Nanobody mutations against bacterial cytidine deaminase

The target is a bacterial cytidine deaminase: MSSNGGTTSPGDEDLVRIASLTRQRAYAPYSQYRVGAAIRTRRGKVTAGANVENASYGLTVCAERNAVFQAVNAGEKGFEVIAVVADDLPRPCGACLQVLTEFCEPELRVILASAAGAREVARLADLLPRPFKLEQRD

The starting nanobody, numbered sequentially along its chain, is: QVQLVETGGGLVQPGGSLRLSCTASGFTESSSLETWYRQAPGKQRELVAVIWTGMGTANYTDSVRGRFTISRDNTKNMVYLQMNSLKPEDTAVYYCNVDIEESWGQGTQVTVSS

Predicted starting complex, target first:
């Protein structure tokens, strides 16, 4: 299997399209910057979300977090790939990457896509190589 | 083996209606997402509609919103696309998919022409 840093597989492009359609559900009245995300498990389950802004921008919940929170609440685990779509090529913030790290392996493929067709694929570990971690308690 | 079969296409006049059906078999788990795509001659395949299996929530591209309705029959693993107020621009081969399955059916041709 070949791997290209700027190229996605056919199933990845369908995930991007689902994220792009979900982007239409964003609540972004202040910035008008709509983002959609779709996350897929190794079992093939797909969950999607869009950003929900707050007038206090620090309370905004990004598309990536909304997608993964829904997946976790549905009991999904074992995530293989997430697609994130915006007008320009998106750059997930550190908070979103930290949330992804909580539930996803370092090898998670992160597909960043613009509405115009630009694509970038990275591993989660490449985007946030030394995340904050705590040991779990019972 | 995953198998996807699309039916219900045909020739229809502008303003007419068609109902497409998709039968999906060979899955070992229930689906989370069903989709319809279409591909016009010389164009890339485009997403048309999605439906999420749990709540039955649907979403549509702008070009079909208000005219097309995606639905499913949970007991038969069947997905439908009701297409109303058809326009010549809707002419395409229509394909269904489930959970972003890599295998595709042969599709069903929809032709909207006077």
């Amino acid at each position: 299997m070949s791997s290209n840093g700027g190229t996605t597989s056919p199933g990845d492009e369908d995930l991007v399209r689902i994220a792009s359609l979900t982007r239409q559900r964003a609540y972004a009245p202040y910035s008008q910057y709509r983002v959609g995300a779709a996350i897929r498990t190794r079992r093939g389950k797909v969950t999607a979300g869009a950003n929900v802004e707050n007038a206090s921008y620090g309370l905004t919940v990004c598309a990536e977090r909304n997608a993964v929170f829904q997946a976790v609440n549905a009991g999904e685990k074992g995530f293989e790939v997430i697609a994130v779509v915006a007008d320009d090529l998106p750059r997930p913030c550190g908070a979103c990457l930290q949330v992804l790290t909580e539930f996803c392996e370092p090898e998670l493929r992160v597909i960043l896509a613009s509405a115009a067709g630009a694509r970038e694929v990275a591993r989660l570990a490449d985007l946030l190589p030394r995340p904050f971690k705590l040991e779990q308690r019972d | 083996q995953v198998q996807l079969v699309e039916t219900g296409g045909g020739l229809v006049q502008p303003g007419g209606s068609l109902r497409l059906s998709c039968t999906a078999s060979g899955f070992t788990e229930s689906s989370s997402l069903e989709t319809w795509y279409r591909q016009a001659p010389g164009k890339q395949r485009e997403l048309v509609a999605v439906i999420w299996t749990g709540m039955g929530t649907a979403n549509y591209t702008d070009s079909v919103r208000g005219r097309f309705t995606i639905s499913r029959d949970n007991t038969k693993n069947m997905v439908y696309l009701q297409m109303n107020s058809l326009k010549p621009e809707d002419t395409a081969v229509y394909y269904c998919n489930v959970d972003i399955e890599e295998s595709w059916g042969q599709g069903t041709q929809v032709t909207v022409s006077s």

All structures and binding outcomes here are computed predictions, with no experiment behind them.

Round 1 is E29D + L33V + D99Q, and it is flagged for a large predicted affinity loss. In the starting binder, E29 in CDR1 forms salt bridges with target R43 and K45, L33 rests against target I18 and V46, and D99 in CDR3 only grazes the surface. The variant cannot be placed reliably, so there are no new contacts to compare. Shortening two interface side chains at once may be the trouble, and the starting design remains the current lead.

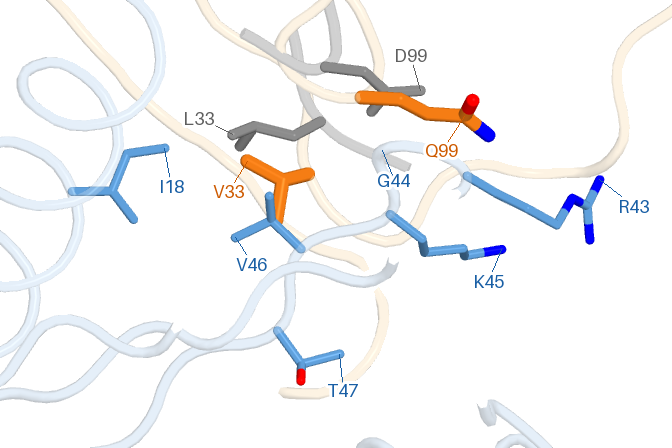
L33V and D99Q near target I18, K45 and V46, with old side chains gray, new ones orange and target residues blue. In every panel, a dashed line is a polar contact in that particular model; a bond that most other predictions lack is treated as absent in the text.

In round 2, the S31T + D99N + I100Y variant is predicted to lose much of the current lead's strength. Binder I100 in CDR3 nestles among target G11, D14, L15, I18, R40 and V46, whereas the other two positions make only marginal contact. No dependable complex emerges. A tyrosine ring may be too bulky for that spot between helix and strands, though the round does not isolate it.

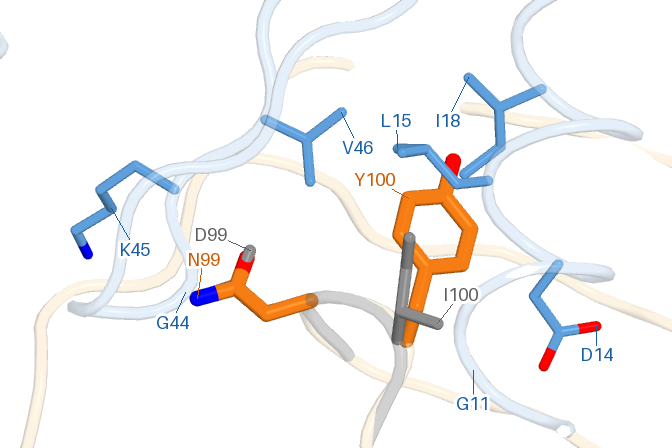
I100Y and D99N, overlaid on the earlier pose, with target D14, L15, I18 and V46.

Where W52F + D99N is made, in round 3, predicted affinity climbs. The smaller CDR2 ring keeps target V46 and A48 but gives up I18 and T47. Binder N99 now lies against target G44 and hydrogen bonds through its backbone to target R40. Elsewhere, binder T57 and N59 pick up target R25, while binder E29 loses its salt bridge to target K45. The binder seems to settle differently, and either mutation could be responsible. Both go into the current lead.

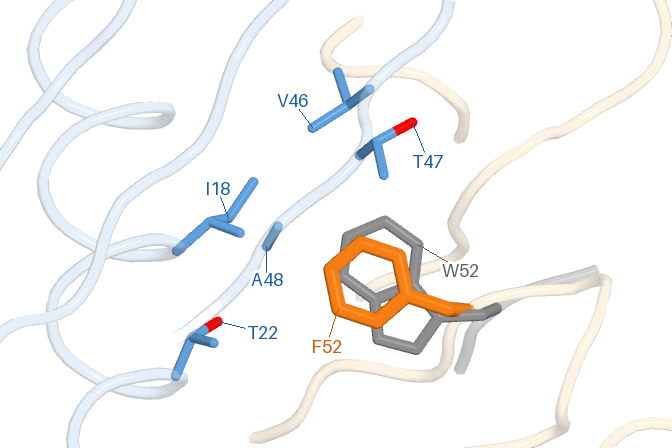
W52F beside target I18, V46, T47 and A48.

Round 4, S30W + A58Q + N59W, draws a flag for a steep drop in predicted affinity. All three binder positions make hydrogen bonds in the current lead: S30 to target K45, and both N59 and the A58 backbone to target R25. The variant has no trustworthy binding geometry. Two tryptophans replacing small polar residues plausibly crowd these contacts, and the set is dropped.

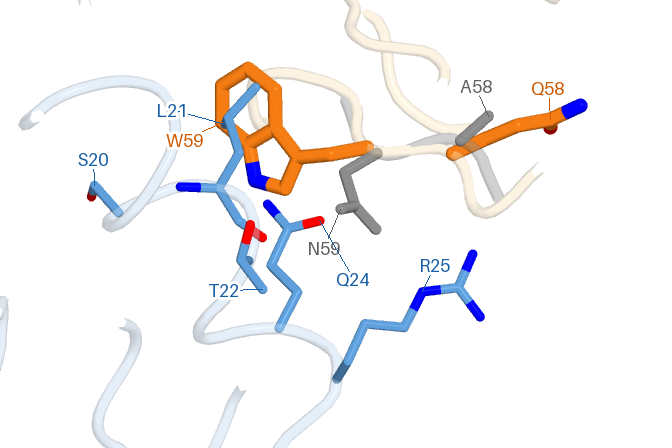
N59W and A58Q, overlaid on the earlier pose, with target L21, T22, Q24 and R25.

In round 5, the modelled interaction of L33A + G54N gains strength over the current lead. Binder A33 keeps target V46 but no longer reaches target I18, which binder T35 and F52 now cover. In CDR2, N54 hydrogen bonds to target Q70, where glycine had no lasting contact, and binder N59 adds a hydrogen bond to target T22. Trimming the leucine may let its neighbors close in, or the new amide may supply the gain. Both mutations are kept.

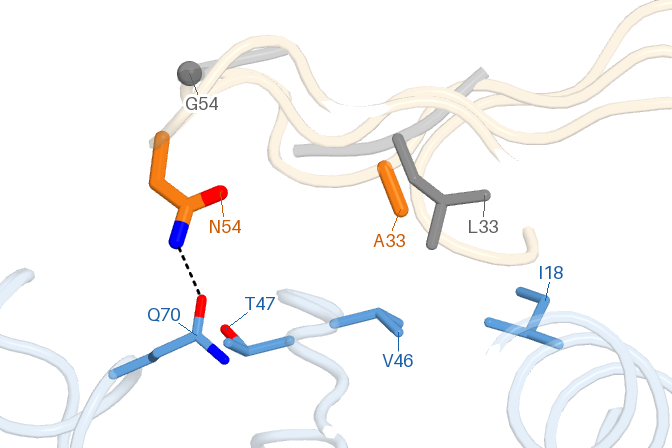
L33A and G54N with target I18, V46, T47 and Q70.

With T35R + F52L + E102D in round 6, expected affinity falls sharply. Binder T35 and F52 both lean on target I18, and E102 in CDR3 merely brushes target P10. The variant finds no reliable placement. A likely cost is putting a long, charged arginine against a hydrophobic residue while also removing the aromatic ring that helps cover it.

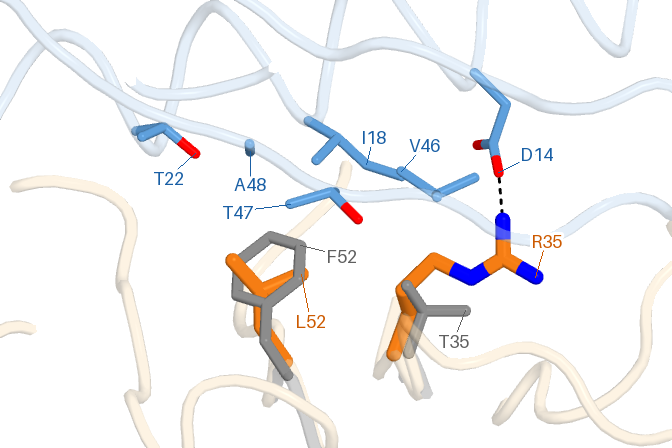
F52L and T35R with target D14, I18, V46 and A48.

Round 7 tries T35V + F52M, and the flag is a large predicted affinity loss. Binder V35 has no persistent contact, and M52 lies on target V46 and T47 instead of I18 and A48, so neither position covers I18 any more. Binder A33 also loses its packing on target V46, and the hydrogen bonds from binder N59 to target T22 and binder N99 to target R40 disappear. Hydrophobicity alone is apparently not enough here, and shape probably matters too.

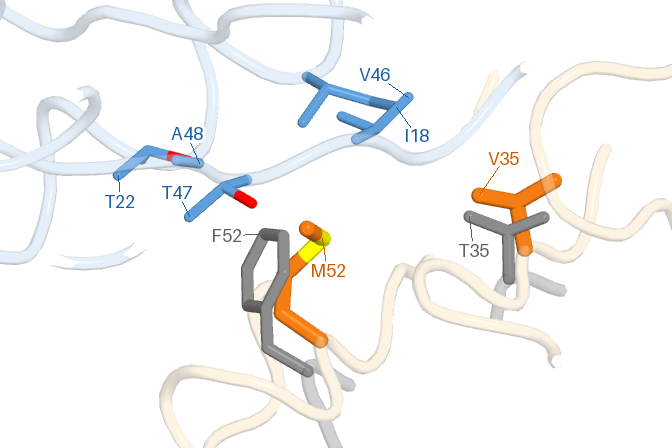
F52M and T35V with target I18, V46, T47 and A48.

In round 8, the E29D + S32G + M55T variant makes a stronger predicted interaction than the current lead. The shorter acid moves its salt bridge from target R43 to K45. Binder G32 gives up serine's hydrogen bond to the target V46 backbone, but binder A33 now pairs with that backbone through its own, and binder N99 bonds to it as well. Glycine's flexibility may help CDR1 line up along the target strand. Binder position 55 only skims target Q70 before and after. All three carry forward, including E29D, which was part of a losing set in round 1.

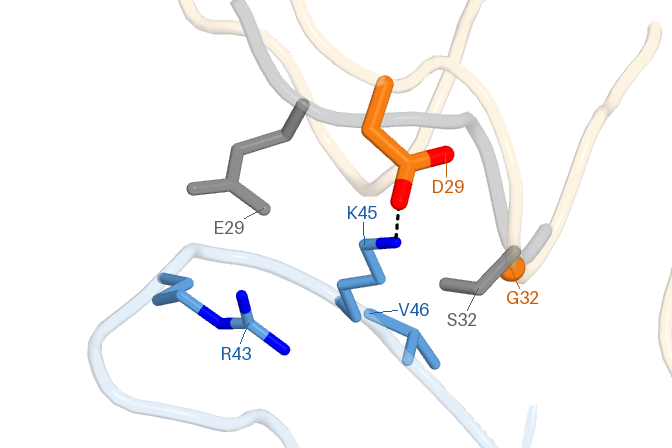
E29D and S32G with target R43, K45 and V46.

Where S30I + S31R + E34L is made, in round 9, computed affinity rises, and the contacts do not explain why. Binder positions 30 and 34 have no stable target contact in either form. Binder position 31 trades a hydrogen bond to target K45 for a positive charge near target R43, which would ordinarily be unfavorable. The variant nevertheless becomes the current lead.

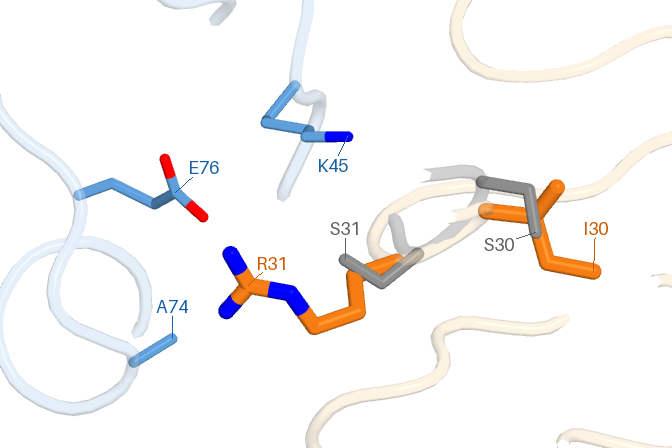
S31R and S30I with target K45, A74 and E76.

Round 10, F52Y + T55H + I100E, is flagged for a heavy loss of predicted affinity. Binder F52 sits on target I18, T47 and A48, and binder I100 touches target L15, I18 and V46 as well as the acidic D14. No credible complex is available for the variant. Burying a carboxylate among hydrophobic residues and beside another acid is the obvious suspect, though the added hydroxyl or the histidine may contribute.

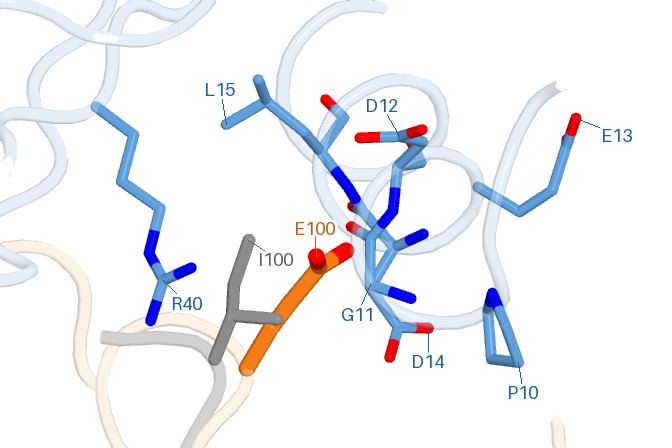
I100E, overlaid on the earlier pose, with target G11, D14, L15 and R40.

In round 11, the predicted interaction of N54E + N59Y loses strength against the current lead. Binder E54 swaps the hydrogen bond to target Q70 for a salt bridge with target K45. Binder Y59 lies across target L21, T22 and R25 but lacks asparagine's hydrogen bonds to the latter two. Binder T57 also comes off target R25, and framework Y37 loses its hydrogen bond to target D14. The new salt bridge and packing seem not to repay those losses.

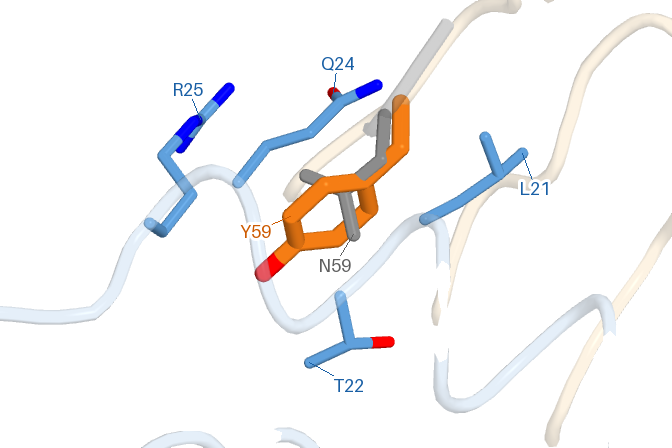
N59Y with target L21, T22, Q24 and R25.

With R31G + G32S + I100E in round 12, modelled affinity drops a long way. Binder E100 abandons everything the isoleucine touched and only grazes target G44, as one might expect of a charge avoiding a hydrophobic site. Binder S32 regains its hydrogen bond to the target V46 backbone while binder A33 loses its own, suggesting that the two arrangements compete. Any benefit from removing the positive charge near target R43 is outweighed.

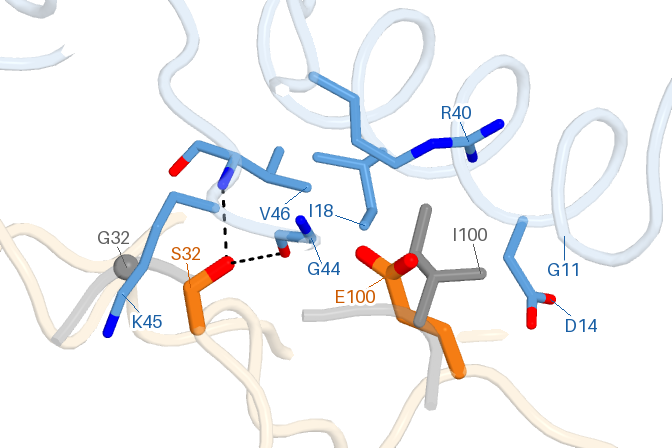
I100E and G32S with target D14, I18, G44 and V46.

For round 13, D29K + G32A + F52V, the flag is a large expected affinity loss. The variant cannot be positioned with confidence, but each mutation has a plausible cost. Lysine puts a like charge where the binder had a salt bridge to target K45, alanine restricts the loop beside target V46, and valine offers much less surface than phenylalanine to target I18, T47 and A48.

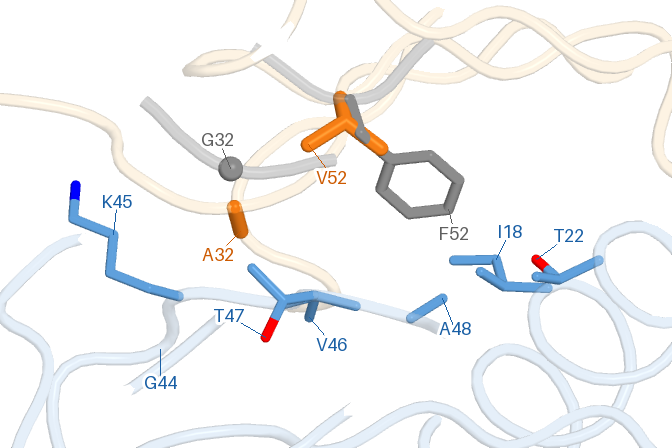
F52V and G32A, overlaid on the earlier pose, with target I18, V46, T47 and A48.

In round 14, the V50I + N59R variant is predicted to bind far more weakly than the current lead. Both original CDR2 residues touch target L21, and binder N59 hydrogen bonds to target T22 and R25. Without a reliable complex the cause is uncertain, but arginine could repel target R25, and the larger isoleucine could crowd target L21.

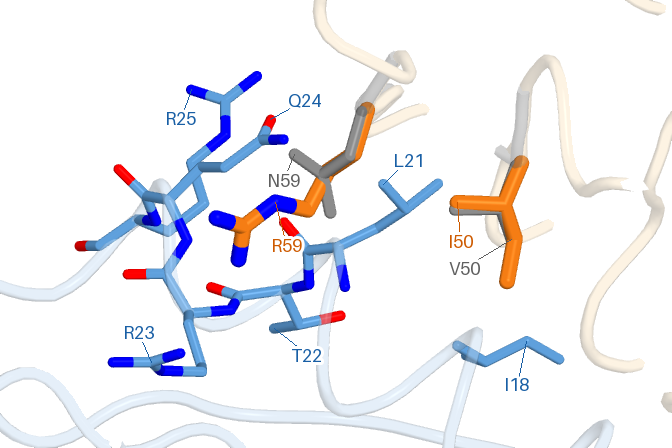
N59R and V50I, overlaid on the earlier pose, with target L21, T22 and R25.

Where N54T + T57N is made, in round 15, predicted affinity is roughly preserved. Binder N57 rests on target R25 just as threonine did. Binder T54 loses the hydrogen bond to target Q70 and only skirts target T47, Q70 and A74, which suggests that this bond is dispensable. The current lead stays as it is.

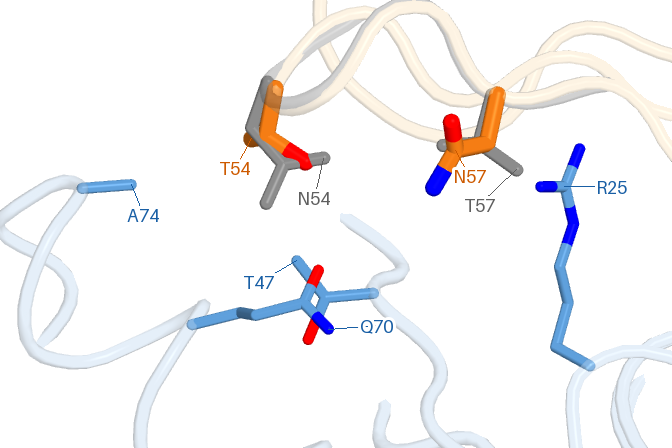
N54T and T57N with target R25, T47, Q70 and A74.

Round 16, R31Q + N59Y, is flagged for a predicted affinity loss. Binder Q31 removes the like charge near target R43 and lies against target K45, but binder D29 loses its salt bridge to that lysine. As in round 11, tyrosine replaces hydrogen bonds to target T22 and R25 with packing, and binder T57 loses its contact. The repeat points toward N59Y, although it is never tested alone.

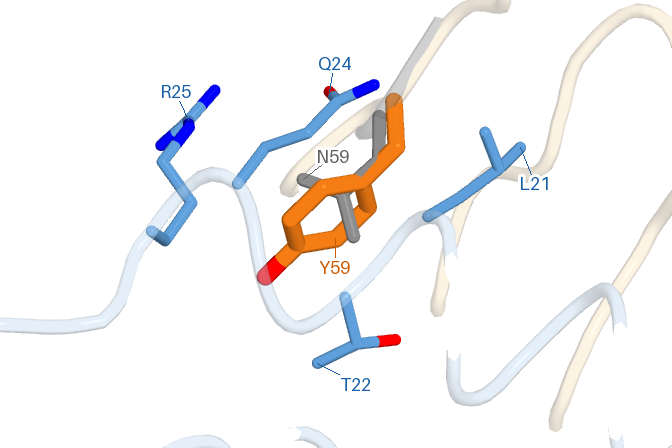
N59Y beside target L21, T22 and R25.

In round 17, the computed interaction of A33I + N99L is much weaker than that of the current lead. Binder A33 and N99 both hydrogen bond to the backbone of target V46, and the variant has no convincing bound geometry. Leucine cannot make asparagine's side-chain bond, and a branched isoleucine may hold CDR1 too far from the strand for backbone pairing.

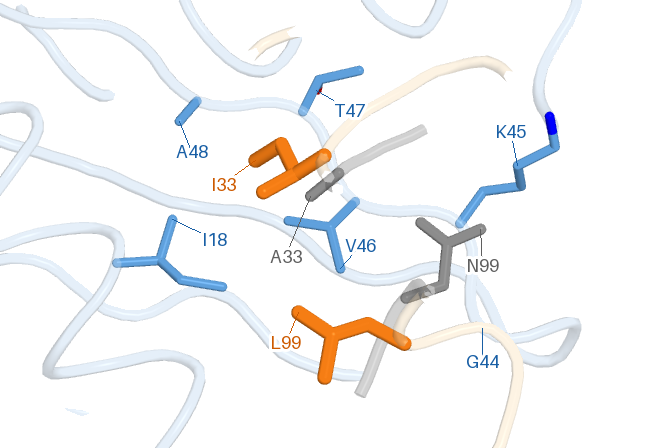
N99L and A33I with target I18, G44, K45 and V46.

With D29R + N99Y in round 18, expected affinity falls steeply. The binder gives up the acid that pairs with target K45 and the compact amide that fits against target G44, K45 and V46. Again there is no dependable model of the complex. Charge repulsion and crowding along the strand are both reasonable explanations.

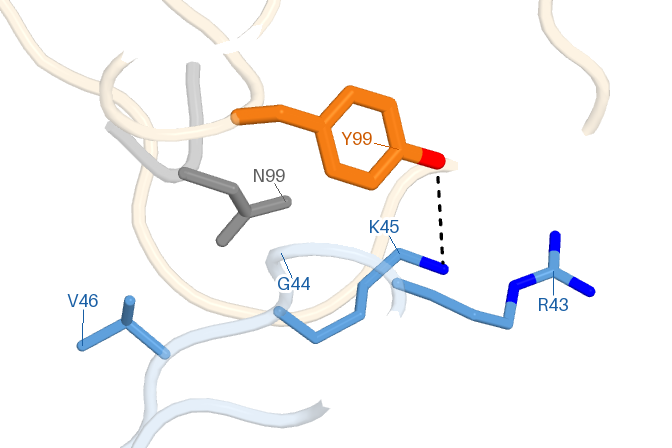
N99Y with target R43, G44, K45 and V46.

The best design overall is the round 9 lead, which carries E29D + S30I + S31R + S32G + L33A + E34L + W52F + G54N + M55T + D99N. It has a confidently modelled interface and is predicted to bind far better than the start.

Its sequence is: QVQLVETGGGLVQPGGSLRLSCTASGFTDIRGALTWYRQAPGKQRELVAVIFTNTGTANYTDSVRGRFTISRDNTKNMVYLQMNSLKPEDTAVYYCNVNIEESWGQGTQVTVSS

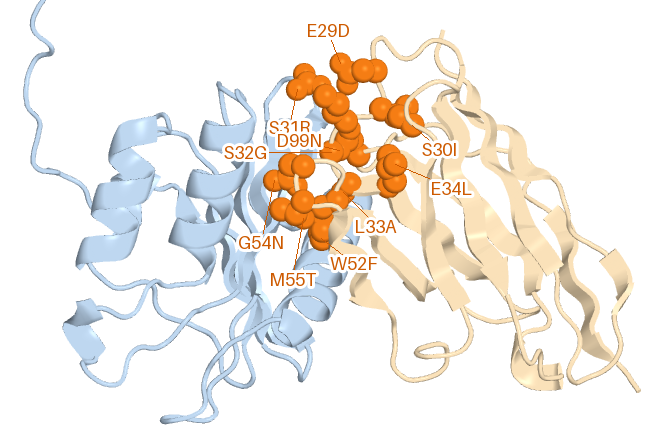
The whole final complex, with the target pale blue, the binder pale orange and side chains that differ from the start as orange spheres.

For this target, the predictions favor closely fitted cover over the hydrophobic surface formed by its L15, I18, L21, V46 and A48. On the binder, that means isoleucine at 100, phenylalanine at 52 and threonine at 35, supported by L47 and V50. Along the target strand, they favor a binder with small residues at 32 and 33 and asparagine at 99, allowing hydrogen bonds to the target V46 backbone, plus an acid at 29 facing target K45. Against the helix, they favor asparagine at binder 59, bonding to target T22 and R25, while binder 54 and 57 tolerate an exchange of small polar residues.

Because the mutations come in groups, the cautions are inferences. The predictions disfavor sets that put a charge or a large ring at binder 100, a positive charge at 29, a nonaromatic residue at 52, bulky side chains at 59, or large hydrophobic ones at 99.